# Recognition of a CENP-V/GFA Domain Protein by a Nanobody

A lone tryptophan lay among the phenylalanines, tyrosines and prolines of the site on the target, a bacterial CENP-V/GFA domain-containing protein. Every structure described here, and every gain, loss or tie in binding, was a computational estimate rather than a measurement.

Target sequence: MAEEMLNTLTLQGSCHCGAVTLTLPSMPETATKCNCSLCRRLGVLCAYYPFGTVRIEGHPEHTVDYVWGDKSLRTVRCKICGCATHWEPIDGELGSRHGVNLNNFDPRLQELVKVRHFDGADTWTFID

Starting nanobody: ELQLVESGGGLVQAGGSLTVSCAASGRTEDIILMGWSRQAPGKERELVAGISNSGVTMYADSVKGRFTISRDNAKNTLYLQMNSLKPEDTAMYYCAATTSGPGDPRPGDWFDYWGQGTQVTVSG

Folding the sequences together gives this model.
């Protein structure tokens, strides 16, 4: 069952209206659920990849960003439908990462990943 | 298991050029990013260049315009063409790769797999 799902499962996702598309370079092994004040309000489930390895079309043309906290990251959403798409570093330096909201992908993808809970609100460590 | 083997290092005069190579074997179809890091004596390892499986290239500021990263997918070989070499480029050059992103938001190295390194020495 899982192998057959992998054979038919696309690594392409999009915001609800389709103006922003994302293509993962590989199947994520784990996903992170962060409890920080922004992430809990957005309700996101994130996978992290080296910056530049996720193909994101429609950004920045159809997106807006939000900068908060230590102001090192942009939280990006579609300006049309409002879906949170990804996080990217403000400076975008070599060696940085970006996060991708997996809720924009086929829900069967989430059945194949291990979800870990991250305490971004307090300890900056995984709880589980 | 993914293996990376570098070659092509050597001694070169300042202002000269050199290409280093990295042969990848094993799980090569799983690679999402390859790159080069370097470590000079007494210094920390630093990222030099990266190339994604879609061909997007990235460079450290110290090498932009002088170094070119490329990949021959048919041969599973990564290259770093180094031009206008300076004594400051003297280092052990490591080929590196990763097969998936971490599920970890904390800072960390891009790369999970490393070669043994090839020495580049720039005299002058």
């Amino acid at each position: 069952m899982a192998e057959e799902m992998l054979n038919t499962l696309t690594l392409q996702g999009s915001c609800h209206c389709g103006a922003v598309t994302l293509t993962l370079p590989s199947m994520p092994e784990t996903a992170t659920k962060c409890n920080c004040s922004l992430c809990r309000r957005l309700g996101v489930l994130c996978a992290y990849y080296p910056f530049g390895t996720v193909r994101i079309e429609g950004h920045p043309e159809h997106t807006v960003d939000y900068v908060w906290g230590d102001k090192s990251l942009r939280t990006v959403r579609c300006k049309i439908c409002g879906c949170a798409t990804h996080w990217e570093p403000i400076d975008g330096e070599l060696g940085s990462r970006h996060g991708v909201n997996l809720n924009n992908f086929d829900p069967r993808l989430q059945e194949l990943v291990k979800v870990r809970h991250f305490d971004g609100a307090d300890t900056w460590t995984f709880i589980d | 298991e993914l293996q990376l083997v570098e070659s092509g290092g050597g001694l070169v005069q300042a202002g000269g050029s050199l290409t280093v190579s990295c042969a990848a074997s094993g799980r090569t179809e799983d690679i999402i990013l390859m790159g080069w890091s370097r470590q000079a004596p007494g210094k920390e390892r630093e990222l030099v260049a990266g190339i994604s499986n879609s061909g997007v290239t990235m460079y450290a500021d110290s090498v932009k315009g002088r170094f070119t990263i490329s990949r021959d997918n048919a041969k599973n070989t990564l290259y770093l063409q180094m031009n206008s070499l300076k004594p400051e480029d003297t280092a052990m050059y490591y080929c590196a790769a990763t097969t998936s992103g971490p599920g970890d938001p904390r800072p960390g190295d891009w790369f999970d797999y490393w070669g043994q390194g090839t020495q580049v020495t720039v005299s002058g």

Each step made two substitutions in the running best, initially the starting nanobody. Residues belong to the binder unless assigned to the target, and CDR1, CDR2 and CDR3 are its recognition loops.

## 1. Leu33 and Gly108

In this binder, serine in place of Leu33 and proline in place of Gly108 reduced predicted binding. Leu33 in CDR1 had rested on target Pro50 and Thr53, while the Gly108 backbone in CDR3 hydrogen-bonded to target Arg97. The variant could not be placed reliably; lost nonpolar surface or a constrained backbone may have been responsible.

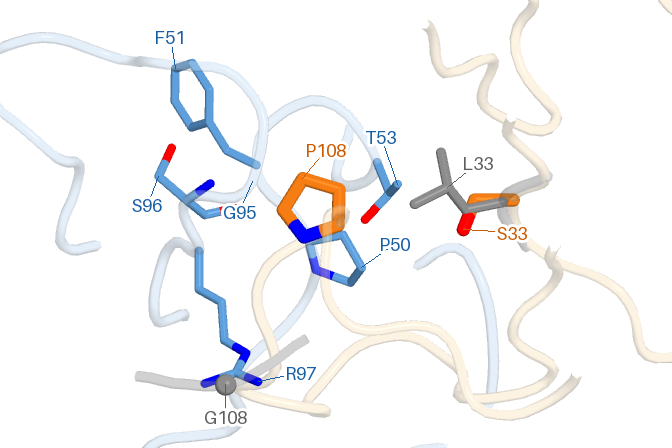
Ser33 and Pro108 overlaid on the earlier pose near target Pro50, Thr53 and Arg97, with old side chains gray, new ones orange and target residues blue. These views use one predicted model apiece and draw its polar contacts as dashes; a bond that most other predictions lack is treated as absent in the text.

## 2. Ser52 and Trp110

When it came to histidine in place of Ser52 and threonine in place of Trp110, modelled binding got worse. Ser52 in CDR2 had touched target Thr53. Trp110 in CDR3 had covered target Pro50, Leu94 and Gly95 and hydrogen-bonded to the target's Ser96 backbone. The new geometry was uncertain, but threonine probably could not span that patch.

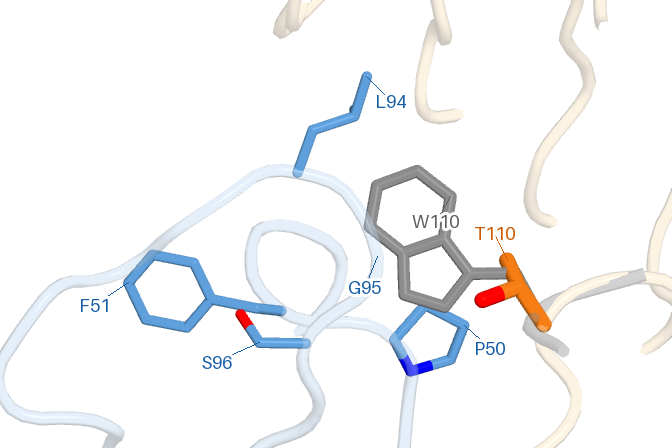
Threonine in place of Trp110, overlaid on the earlier pose near target Pro50, Leu94 and Ser96.

## 3. Asn53 and Pro107

By the calculations, phenylalanine in place of Asn53 and glycine in place of Pro107 appeared to compromise binding. Asn53 in CDR2 had only grazed target Pro25, as Pro107 in CDR3 had target Arg97. No dependable arrangement emerged, and these faint contacts did not explain the loss.

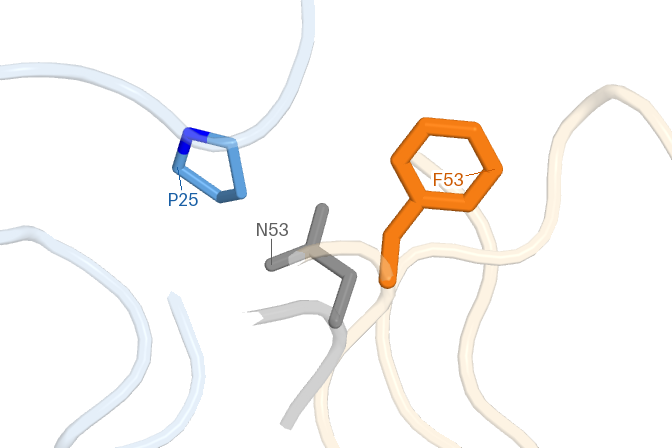
Phenylalanine in place of Asn53, with target Pro25.

## 4. Gly101 and Pro107

With aspartate in place of both Gly101 and Pro107, the binder was predicted to hold the target less tightly. Gly101 in CDR3 had skimmed target Ser26, Tyr48 and Tyr49. A carboxylate beside those rings might have been costly to strip of water, though its placement remained unresolved.

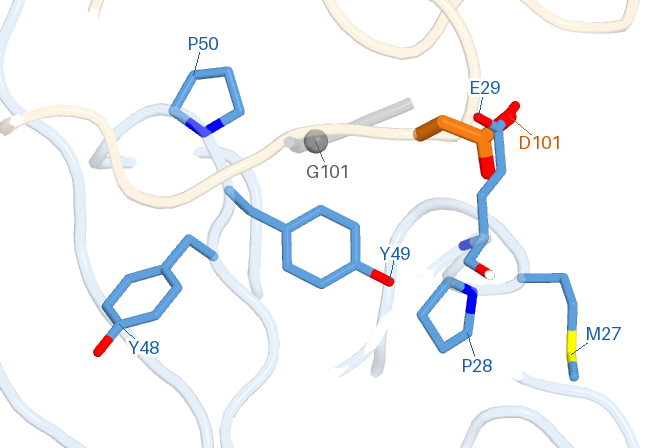
Aspartate in place of Gly101, overlaid on the earlier pose near target Glu29, Tyr48 and Tyr49.

## 5. Val56 and Ser100

In this binder, threonine in place of Val56 and aspartate in place of Ser100 lowered computed binding. Val56 in CDR2 had brushed target Gly52, and Ser100 in CDR3 had hydrogen-bonded to target Glu29. Repulsion between aspartate and that glutamate was plausible, but there was no trustworthy structure to show it.

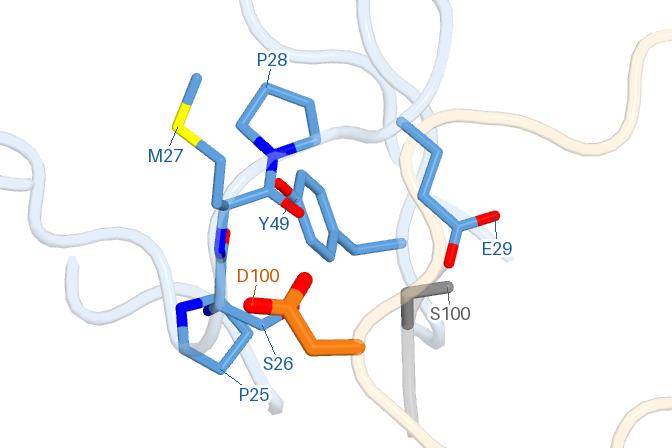
Aspartate in place of Ser100, overlaid on the earlier pose near target Ser26 and Glu29.

## 6. Thr98 and Ser100

As for alanine in place of Thr98 and proline in place of Ser100, predicted binding declined. Thr98 in CDR3 had scarcely reached target Pro50. Proline offered no hydroxyl to target Glu29 and may have bent the loop, although the variant's orientation was unclear.

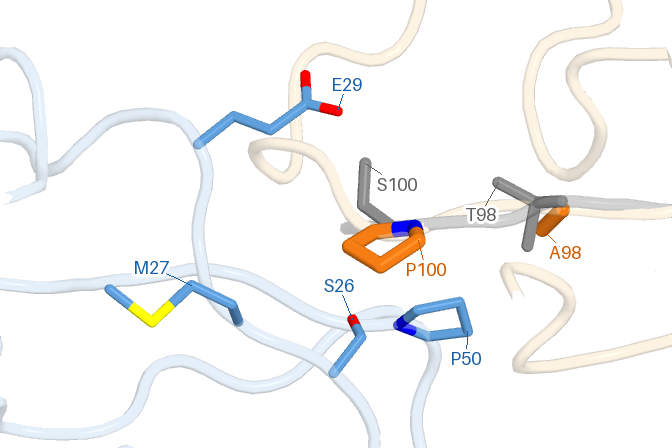
Ala98 and Pro100 overlaid on the earlier pose near target Glu29 and Pro50.

## 7. Ile32 and Thr99

According to the modelling, tryptophan in place of Ile32 and asparagine in place of Thr99 appeared to weaken binding. Ile32 in CDR1 had leaned on target Pro25, while Thr99 in CDR3 lightly touched target Ser26. The new contacts were indeterminate; the indole ring was perhaps too bulky.

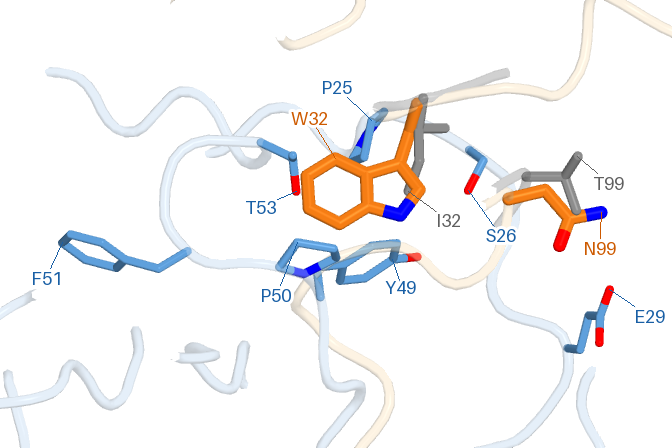
Trp32 and Asn99 overlaid on the earlier pose near target Pro25 and Ser26.

## 8. Ser100 and Arg106

With histidine in place of Ser100 and tyrosine in place of Arg106, the binder was expected to bind less tightly. Arg106 in CDR3 had lain against target Phe118 and Trp124. No convincing complex emerged. Rigid rings may have reproduced neither that flexible fit nor serine's hydrogen bond to target Glu29.

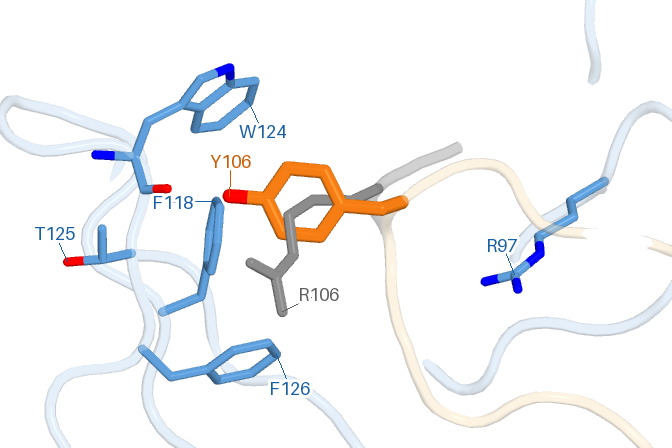
Tyrosine in place of Arg106, with target Phe118, Trp124 and Phe126.

## 9. Arg106 and Gly108

In this binder, glutamine in place of Arg106 and serine in place of Gly108 reduced predicted binding. Both original backbones had hydrogen-bonded to target Arg97. Losing glycine's flexibility or arginine's reach could have disturbed this segment, but the model was too uncertain to say.

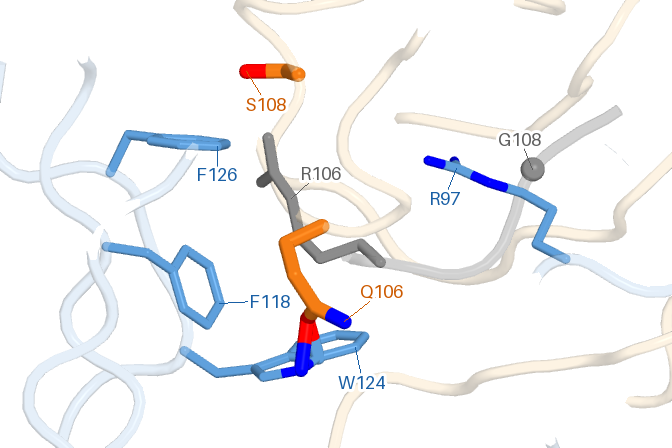
The substituted Gln106 and Ser108, with target Arg97, Phe118 and Trp124.

## 10. Ser54 and Pro107

When it came to phenylalanine in place of Ser54 and glycine in place of Pro107, predicted binding got far better, and the variant became the running best. Ser54 in CDR2 had lacked a steady partner, whereas the phenyl ring lay across target Thr53, Val54 and Arg55. Nearby, Ser52 gained a hydrogen bond to the backbone of target Gly52, Val56 settled against that glycine, and Met58 met target Phe51.

Gly107, like the proline, only skimmed target Arg97. The contacts therefore suggested that the ring anchored CDR2, although neither substitution was tested alone.

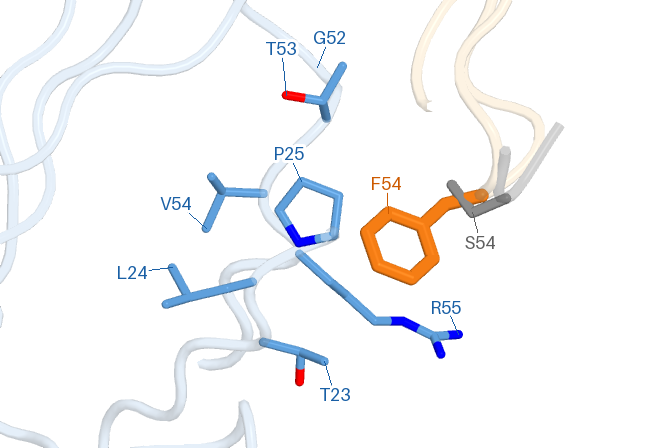
Phenylalanine in place of Ser54, with target Thr53, Val54 and Arg55.

## 11. Ser100 and Pro105

By the calculations, threonine in place of Ser100 and leucine in place of Pro105 appeared to compromise binding. Position 100 by now made only glancing contact with either side chain. Pro105 in CDR3 had nestled among target Thr32, Tyr48, Phe118 and Phe126, its backbone hydrogen-bonded to target Arg97. Leucine kept only target Tyr48 and Phe118, and Arg106 lost contact with the latter. Proline's compact ring seemed better suited to this aromatic cluster.

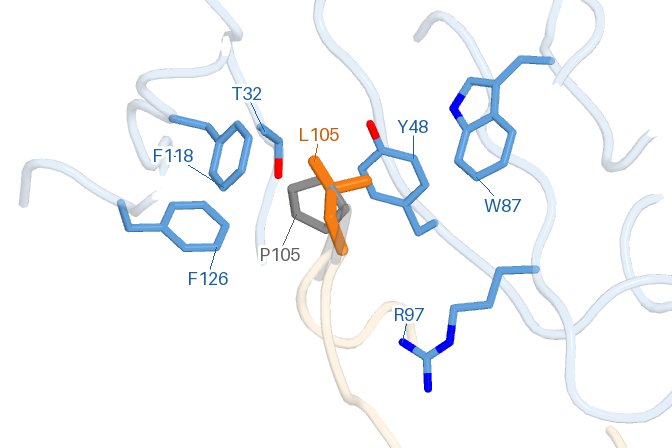
Leucine in place of Pro105, with target Thr32, Tyr48, Phe118 and Phe126.

## 12. Phe54 and Val56

With methionine in place of Phe54 and leucine in place of Val56, the binder appeared to bind less tightly in the model. Methionine still reached target Thr53, Val54 and Arg55. Leu56 shifted from target Gly52 to target Phe51, which Met58 relinquished. Either the missing flat ring or competition between neighbours could have accounted for the decline.

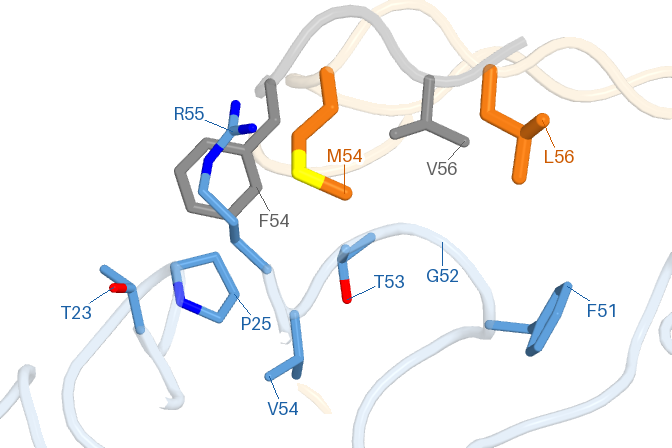
The substituted Met54 and Leu56, with target Phe51, Thr53 and Arg55.

## 13. Ser52 and Phe54

In this binder, aspartate in place of Ser52 and threonine in place of Phe54 sharply reduced predicted binding. No reliable placement was found. The pair removed the ring and put a charge where serine had bonded to the backbone of target Gly52, possibly undoing two adjacent supports at once.

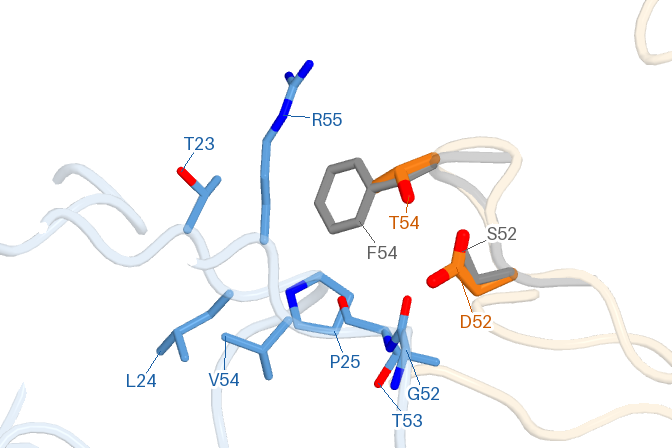
Asp52 and Thr54 overlaid on the earlier pose near target Gly52, Thr53 and Arg55.

## 14. Met58 and Trp110

As for leucine in place of Met58 and tyrosine in place of Trp110, computed binding got worse. Leu58 in CDR2 retained target Phe51 and Leu94 but lost target Glu93. Tyrosine still covered target Pro50, Leu94 and Gly95, yet gave up both packing and the hydrogen bond at target Ser96. Asp61 also came near the like-charged target Glu93. The missing bond and this repulsion may each have contributed.

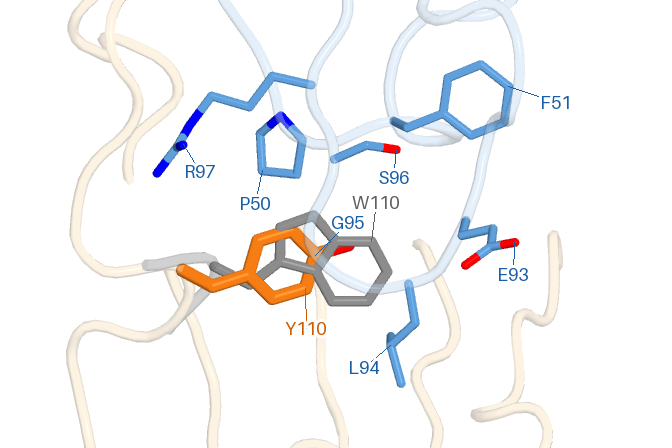
Tyrosine in place of Trp110, with target Pro50, Leu94, Gly95 and Ser96.

## 15. Asn53 and Gly101

According to the modelling, valine in place of Asn53 and alanine in place of Gly101 appeared to boost binding, and both entered the running best. Marginal contacts became proper packing: Val53 against target Pro25, and Ala101 against target Tyr49, which Pro102 released. Phe54 additionally reached target Leu24, while the backbones of Gly103 and Asp109 gained hydrogen bonds to target Thr32 and Arg97, respectively. Small nonpolar groups perhaps fitted where the earlier phenylalanine and aspartate had not.

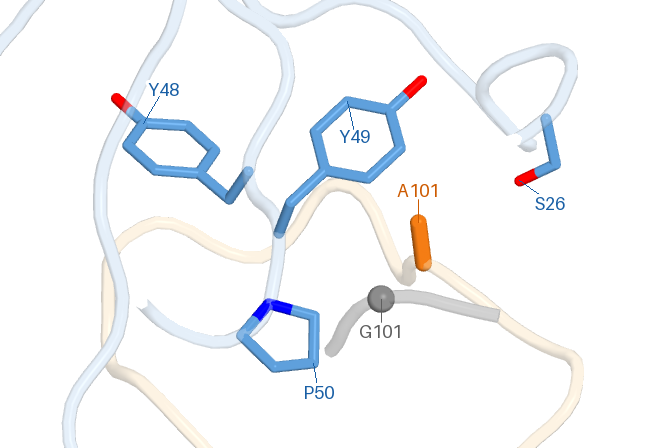
Alanine in place of Gly101, with target Tyr48, Tyr49 and Pro50.

## 16. Phe54 and Arg106

With tryptophan in place of Phe54 and glutamine in place of Arg106, the binder was predicted to bind about as tightly, and the running best stood. Trp54 lost target Leu24 and Pro25 but hydrogen-bonded to the backbone of target Thr53. Gln106 kept target Phe118 and traded packing against target Trp124 and Phe126 for a bond to that tryptophan's backbone. These bonds, with new contacts from Ser52 and Met58, may have offset the losses.

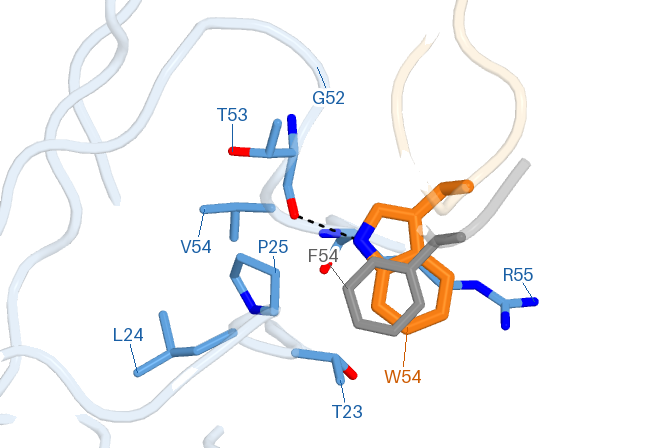
Tryptophan in place of Phe54, with target Thr23, Thr53, Val54 and Arg55.

## 17. Ile32 and Ser52

In this binder, leucine in place of Ile32 and aspartate in place of Ser52 greatly reduced predicted binding. The complex was left ill defined. Leucine changed the shape offered to target Pro25, while charged aspartate could not donate a hydrogen bond to the backbone of target Gly52. Its presence in both large losses cast suspicion on Asp52 without isolating it.

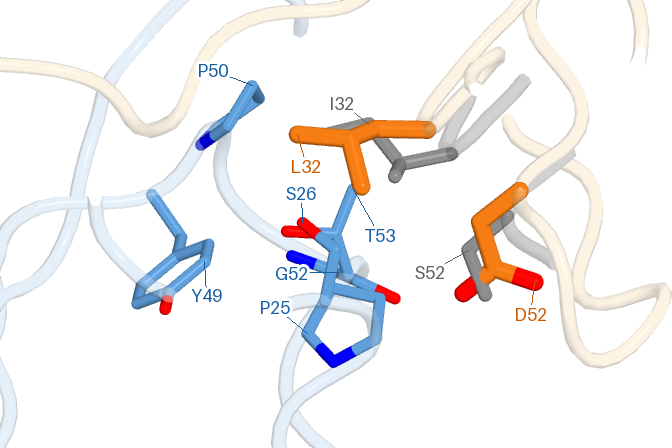
Leu32 and Asp52 overlaid on the earlier pose near target Pro25, Gly52 and Thr53.

## What the predictions favored

The best design came from step 15 and carried Val53, Phe54, Ala101 and Gly107. It ranked far above the start in predicted binding, with an interface modelled at moderate confidence.

Final nanobody: ELQLVESGGGLVQAGGSLTVSCAASGRTEDIILMGWSRQAPGKERELVAGISVFGVTMYADSVKGRFTISRDNAKNTLYLQMNSLKPEDTAMYYCAATTSAPGDPRGGDWFDYWGQGTQVTVSG

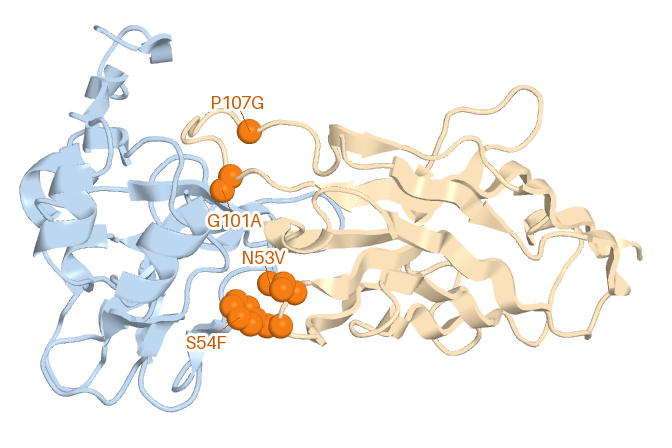
The final complex, with the target pale blue, the binder pale orange and side chains differing from the start as orange spheres.

The predictions favored aromatic rings at two positions: phenylalanine, or perhaps tryptophan, at 54 over target residues 23–25 and 53–55, and tryptophan at 110, combining nonpolar cover with a bond to the target's Ser96 backbone. Compact Pro105 and long Arg106 served the aromatic cluster around target Phe118, while the CDR3 backbone bonded to target Thr32 and Arg97.

Aliphatic side chains completed the fit: Ile32 and Val53 on target Pro25, Leu33 on target Pro50, Met58 on target Phe51 and Ala101 on target Tyr49. Position 52 fared best as serine, a small, neutral hydrogen-bond donor.

Because substitutions came in pairs, individual cautions remained inferences. The predictions argued against acidic residues at 100, 101 and especially 52, large rings at 32 and 53, smaller or nonaromatic residues at 54 and 110, and replacing Pro105 or Gly108.